# Redesigning a minibinder for an HTH merR-type domain

The target was an HTH merR-type domain-containing protein from Actinomycetes.

Target sequence: MTTYRISQLAERSGVPATTLRFYEDAGLLPADRTPSGYRVYGEDAVERLAFISSAKLLGLALEEIRELLDVREEGVCASVRARMLPLAADRIAETDGRIAELRAFSAWCRRIGSGSFAAGHRTARKPCP

Starting binder sequence: PLTVEVYGEVSEKFARNAGEDAARENPRVVRVVSVREGDIIETTFYDADGRILETEILDLANA

Predicted structure:
């Protein structure tokens, strides 16, 4: 089985090592030890970090994520899904709103480029200062 | 041996893990201090002369 030390896990997951240490301390990310005493992580840690990242994106607090991880490990995946579905819907709506704002800004920029804002510059000659 | 100090709501285990990882990469690290104020944990690594080698900031609001 592939194993990672903390720096390798950080690079693989995109999560800074200081955050990984905090996750371990907070009970979100268990670590095993080698016979020589070094902390090691398996592929299950990579999956767990992906879940944590997704839950954070949905707006869950770390304590809520820890509780969901405990429920997920007990095999109650429907309960996890039920908690996350409304949060995903809220995030989608928020993202759609931001897309609409960006599209409105783009349209404004296009009006400047096409001369809508400068209609007086193209159709009415303004004096040079 | 690594000296570990913690101040505020931060565990010795957190700071020790950070210091051990840092000492593994830089043998000059002999002391680690983690200080938590609110959602910010600042972990600082020192050499034997008391000079700061590195500081890590963790913002728990974004963790």
């Amino acid at each position: 089985m592939t194993t990672y030390r903390i720096s390798q896990l950080a690079e693989r997951s995109g999560v800074p090592a200081t955050t990984l240490r905090f996750y371990e301390d907070a009970g979100l990310l268990p670590a095993d030890r080698t016979p020589s005493g070094y902390r090691v992580y398996g592929e299950d840690a990579v999956e767990r970090l992906a879940f944590i990242s997704s839950a954070k994106l949905l707006g869950l607090a770390l304590e809520e994520i820890r509780e969901l991880l405990d429920v997920r490990e007990e095999g109650v995946c429907a309960s996890v899904r039920a908690r996350m579905l409304p949060l995903a819907a809220d995030r989608i709506a928020e993202t759609d709103g931001r897309i609409a704002e960006l599209r409105a800004f783009s349209a404004w920029c296009r009006r400047i480029g096409s001369g809508s804002f400068a209609a007086g510059h193209r159709t009415a000659r303004k004096p040079c200062p | 041996p690594l000296t570990v100090e913690v101040y505020g709501e931060v565990s010795e285990k957190f700071a020790r893990n950070a210091g051990e990882d840092a000492a593994r990469e830089n043998p000059r690290v002999v002391r680690v201090v983690s200080v938590r104020e609110g959602d910010i944990i600042e972990t600082t690594f020192y050499d034997a002369d008391g000079r700061i080698l590195e500081t890590e900031i963790l913002d728990l609001a974004n963790a």

None of these binders was made or tested; every structure and outcome is a computed prediction.

## F14L+I57M

Let's begin with the binder's F14, a helix residue that lay against target R21, F22 and D25, and its I57, a strand residue that only grazed target T18. With F14L+I57M, the ranking was essentially unchanged, so the starting design remained our template. Leucine kept the same partners, and methionine stayed at the margin. An aromatic ring at 14 therefore seemed dispensable, at least in this pairing.

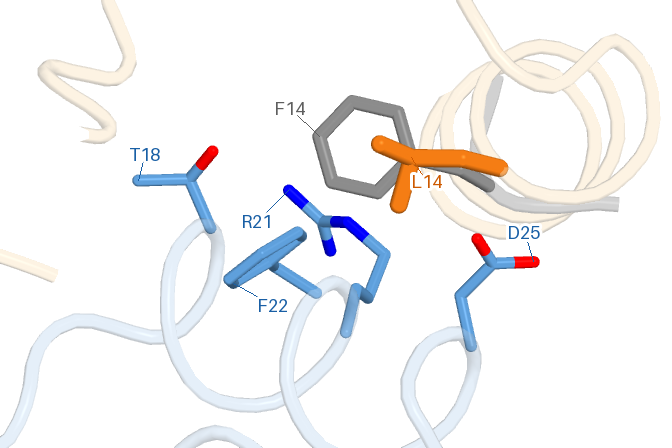
F14L near target T18, R21, F22 and D25, with the old side chain gray, the new one orange and target residues blue. Here and below, any dashes link polar atoms that lie close in one sampled model; the text follows the consensus of the predictions, so the two can differ.

## L60I

In a binder loop, L60 rested on target F22. The L60I candidate ranked higher and became the template. Isoleucine still met F22, while binder A63 joined it there, L58 reached target T18, and N17 hydrogen-bonded to target R33. Perhaps the branch closer to the backbone helped the neighboring residues settle against the target.

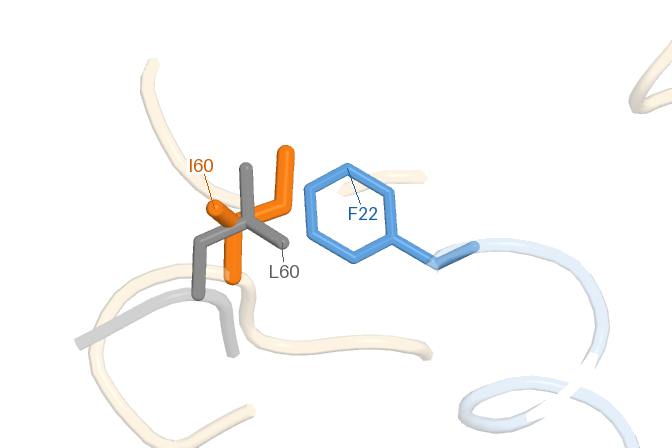
L60I beside target F22.

## N17W

Back on the helix, binder N17 had that hydrogen bond to target R33 and leaned on R39. With N17W, the modelled interface deteriorated sharply. Tryptophan spread over target I6, R21, E24 and R39, but the hydrogen bond disappeared, as did the salt bridge from binder D21 to R39. Binder K13 also ended up near the like-charged R39. The bulky ring probably disrupted a polar network worth more than the added packing.

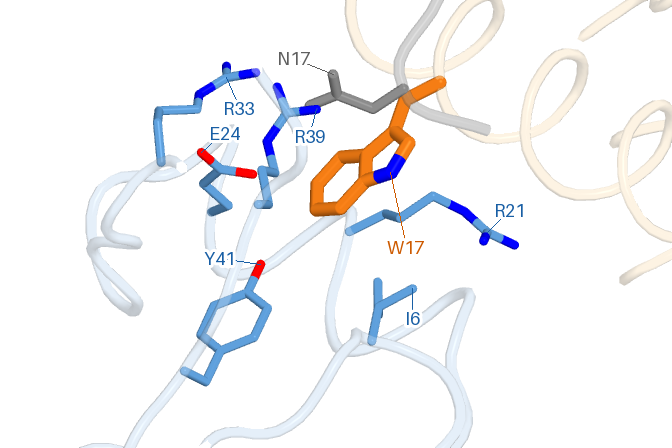
N17W among target I6, R21, E24, R33, R39 and Y41.

## R24L+E56F

Binder R24 lay against target Y38, while E56, on a strand, formed a salt bridge with target R21. The R24L+E56F candidate ranked far lower, and no reliable binding arrangement emerged. Phenylalanine cannot make that salt bridge, a plausible cost, but we cannot separate the two replacements.

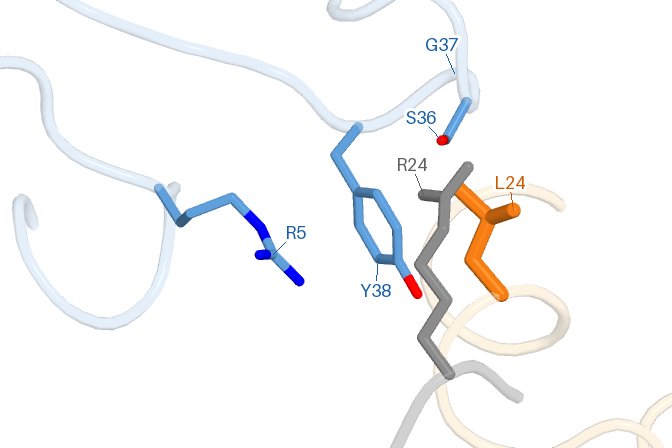
R24L near target R5, S36, G37 and Y38.

## A63D

At the binder's C-terminus, A63 touched target F22 and made a backbone hydrogen bond to K56. A63D was predicted to impair binding severely, leaving the binder's placement uncertain. A carboxylate may have been poorly suited to a spot against an aromatic ring, even with a lysine nearby.

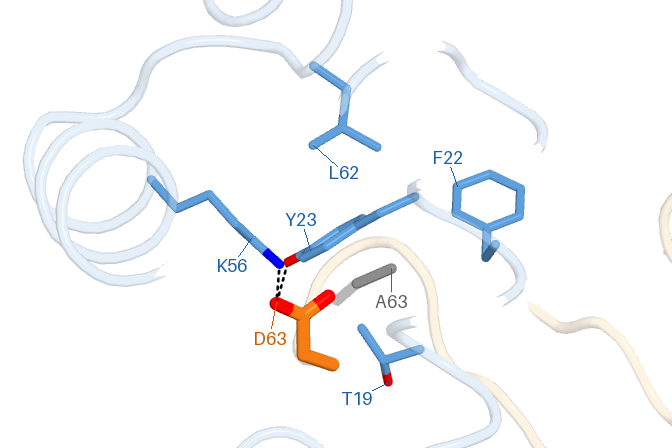
A63D near target T19, F22, Y23, K56 and L62.

## E56Q

Now consider binder E56 alone, with its salt bridge to target R21. Predicted affinity decreased with E56Q. Glutamine managed a hydrogen bond to that arginine, and binder D21 no longer packed against it. Since glutamine has nearly the shape of glutamate, the negative charge was probably what mattered.

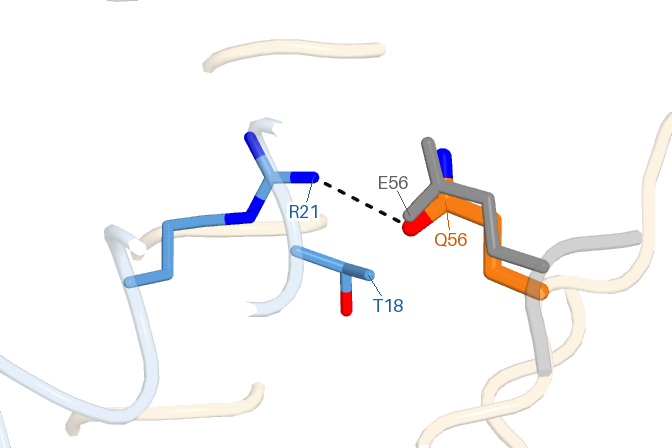
E56Q beside target T18 and R21.

## E56F+L58R

This candidate paired replacements at binder E56, the partner of target R21, and L58, which covered target T18, T19 and F22. It ranked much worse and gave no trustworthy complex. Losing an acid and putting a positive charge on a packing surface could each have hurt.

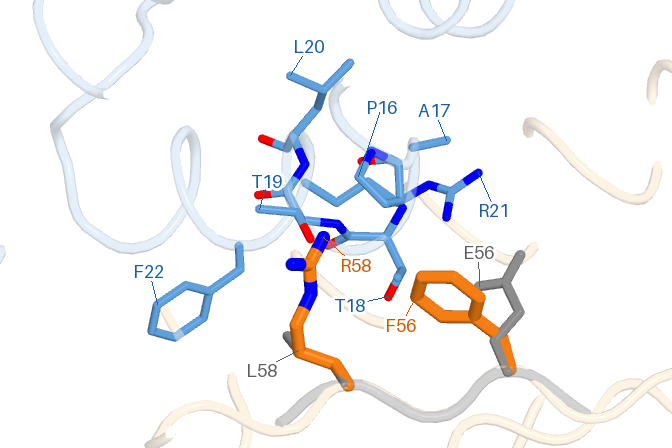
E56F+L58R laid onto the earlier design's pose, near target T18, T19, R21 and F22.

## I60W

The template's I60 sat against target F22. On changing it to tryptophan, the ranking fell steeply, and the binder could not be placed with confidence. Leucine and isoleucine had both fitted here, so the much larger ring probably exceeded the available room.

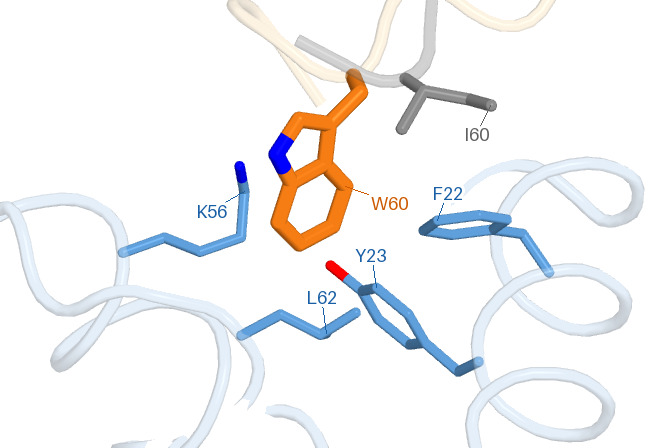
I60W near target F22, Y23, K56 and L62.

## D21R

From the helix, binder D21 formed salt bridges with target R21 and R39 and also packed against R21. D21R was predicted to impair binding greatly, with no dependable pose to inspect. Reversing the charge would put an arginine beside the target's arginines, presumably turning attraction into repulsion.

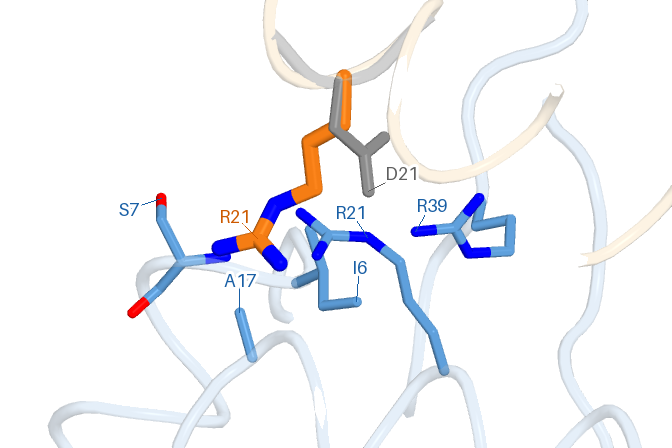
D21R laid onto the earlier design's pose, near target I6, S7, A17, R21 and R39.

## E56D

What about a shorter acid in place of binder E56, which bridged to target R21? With E56D, predicted affinity decreased steeply. Aspartate lost the salt bridge and instead touched and hydrogen-bonded to target T18. Taken with the glutamine result, this suggested that the position needed reach as well as charge.

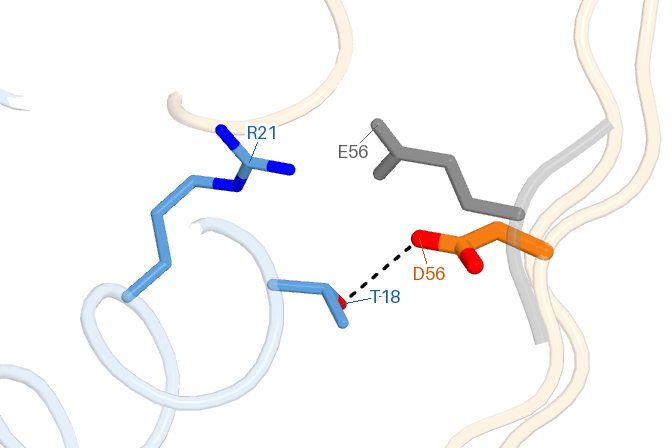
E56D beside target T18 and R21.

## A63Y

We return to binder A63, with its contact to target F22 and backbone bond to K56. The A63Y candidate ranked far lower. Yet tyrosine kept that bond, packed against target F22, Y23, K56 and L62, and hydrogen-bonded to the backbone of L62. Elsewhere, binder K13 left target E24, and binder D21 stopped packing on target R21. Accommodating the ring may have shifted the helix, though the contacts do not clearly explain so large a drop.

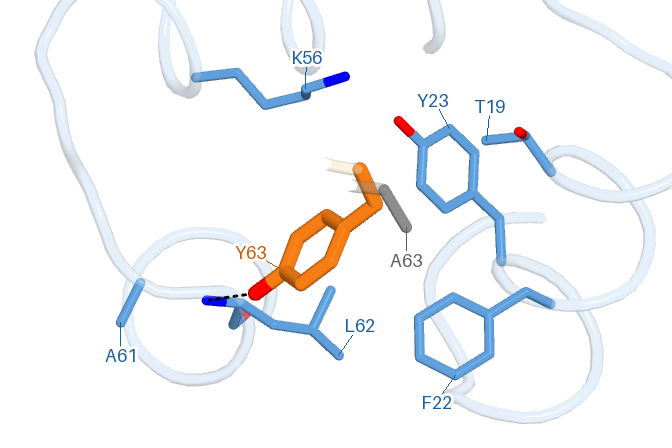
A63Y among target T19, F22, Y23, K56, A61 and L62.

## L58T

Binder L58 spanned target T18, T19 and F22. The modelled interface deteriorated badly with L58T. Threonine touched and hydrogen-bonded to T18 but no longer reached T19 or F22, and binder N17 lost its bond to target R33. Although binder I41 now met F22, the smaller polar residue apparently could not replace leucine's hydrophobic coverage.

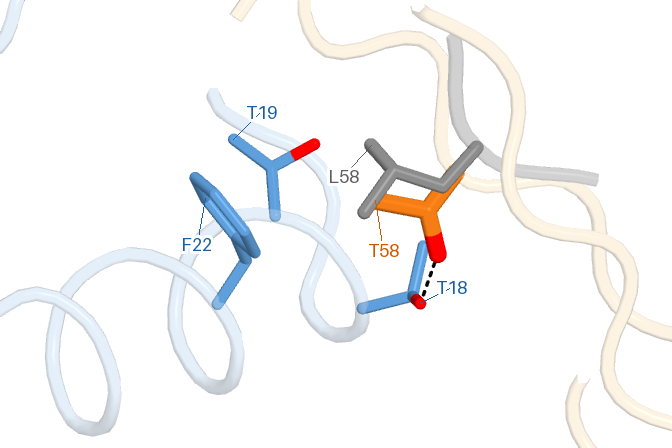
L58T beside target T18, T19 and F22.

## R24Q

Next came a single replacement at binder R24, the helix residue lying on target Y38. R24Q was predicted to improve binding, and we carried it forward as the template. Glutamine kept the Y38 contact, and binder D21 gained one with target I6, although hydrogen bonds from binder N17 to target R33 and from the binder N62 backbone to target K56 were lost. Removing a positive charge near target R5 may have outweighed those losses.

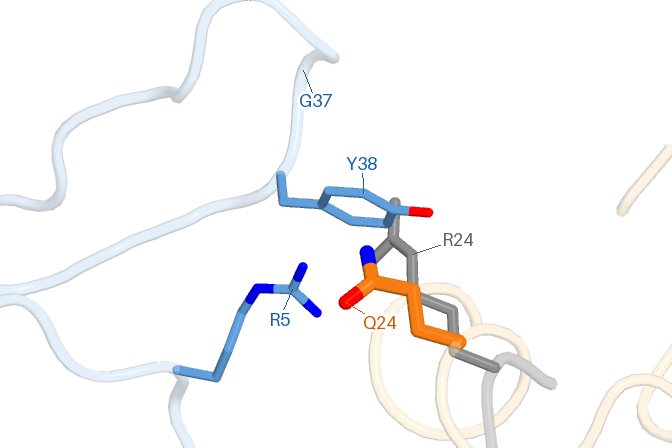
R24Q near target R5, G37 and Y38.

## K13S+E56Y

Here binder K13, which leaned on target E24 from the helix, changed together with E56, the salt-bridge partner of target R21. The candidate ranked far worse and had no convincing docked arrangement. The earlier results at 56 made tyrosine the likelier cause, but serine was never tried alone.

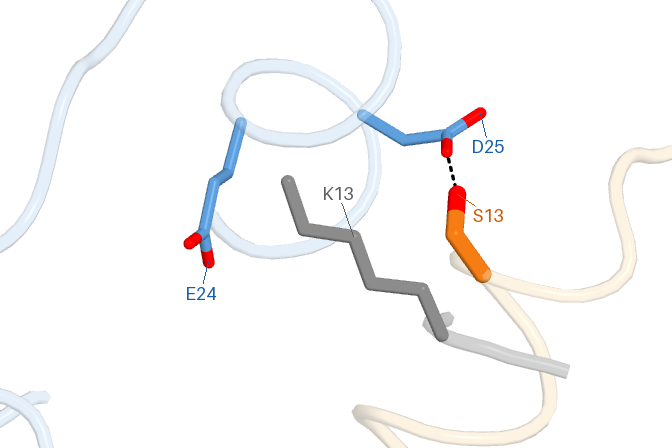
K13S near target E24 and D25.

## Q24E+A48K

Binder Q24 rested on target Y38, whereas A48, in a loop, had no consistent contact with the target. With Q24E+A48K, the modelled interface improved, giving us a new template. Glutamate stayed on Y38 and formed a salt bridge with target R5, while the lysine found no steady partner. Binder N62 recovered its backbone bond to target K56, and binder K13 left target E24. The salt bridge was a plausible contributor, but neither replacement was isolated.

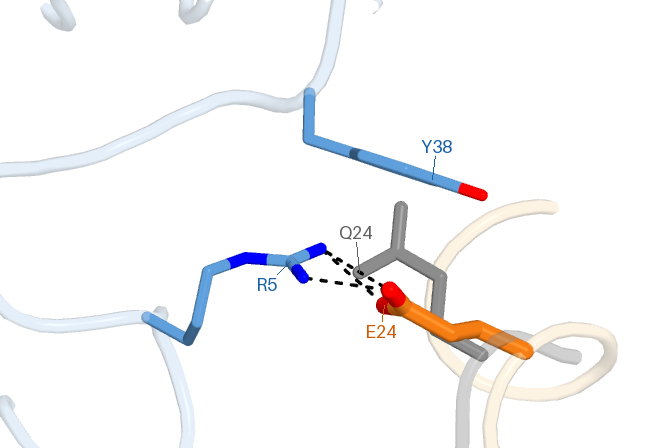
Q24E beside target R5 and Y38.

## E24Y

The binder's E24 now bridged to target R5 and lay against Y38. E24Y left the ranking about level, so the template kept glutamate. Tyrosine packed against both R5 and Y38, perhaps making up for the missing charge pair. The salt bridge thus appeared to be just one way to satisfy this site.

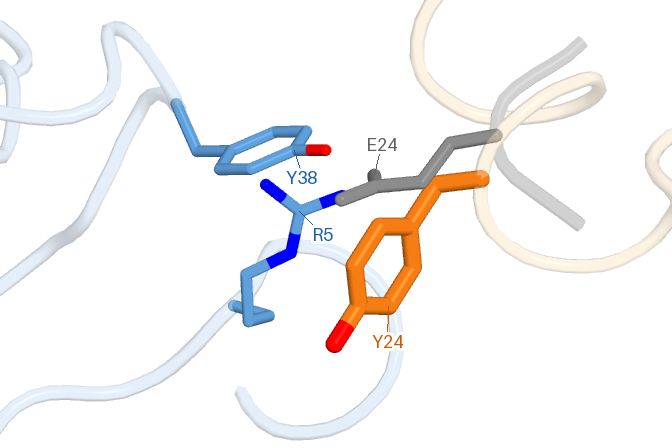
E24Y beside target R5 and Y38.

## The resulting design

The best design overall carried L60I+R24E+A48K relative to the start. It ranked far better than the starting binder, and its interface was predicted with confidence.

Final binder sequence: PLTVEVYGEVSEKFARNAGEDAAEENPRVVRVVSVREGDIIETTFYDKDGRILETEILDIANA

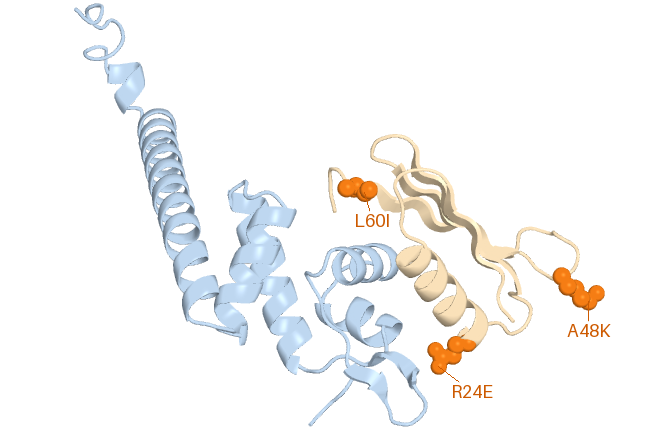
The whole final complex, with the target pale blue, the binder pale orange and side chains that differ from the start as orange spheres.

## What this target wants from a binder

First, the predictions favored acids facing the target's arginines. Binder D21 paired with target R21 and R39, and binder E56 with target R21. Position 56 seemed to need both the charge and the length of glutamate, while reversing the charge at 21 fared very poorly.

Second, they favored well-fitted hydrophobic side chains around target F22: leucine at binder 58, isoleucine at 60, alanine at 63, and phenylalanine, or possibly leucine, at 14. Backbone bonds from binder N62 and A63 to target K56, and a hydrogen bond from binder S11 to target D25, rounded out the modelled interface.

Third, binder position 24, beside target R5 and Y38, allowed more freedom. Glutamine ranked above arginine, and glutamate and tyrosine did about equally well in the design carrying K48.

Finally, the predictions argued against tryptophan at binder 17 or 60, tyrosine or aspartate at 63, and threonine at 58. Large rings at 17 and 63 touched more of the target and still ranked far lower, so the favored approach was to preserve the charge pairs and the compact packing around target F22.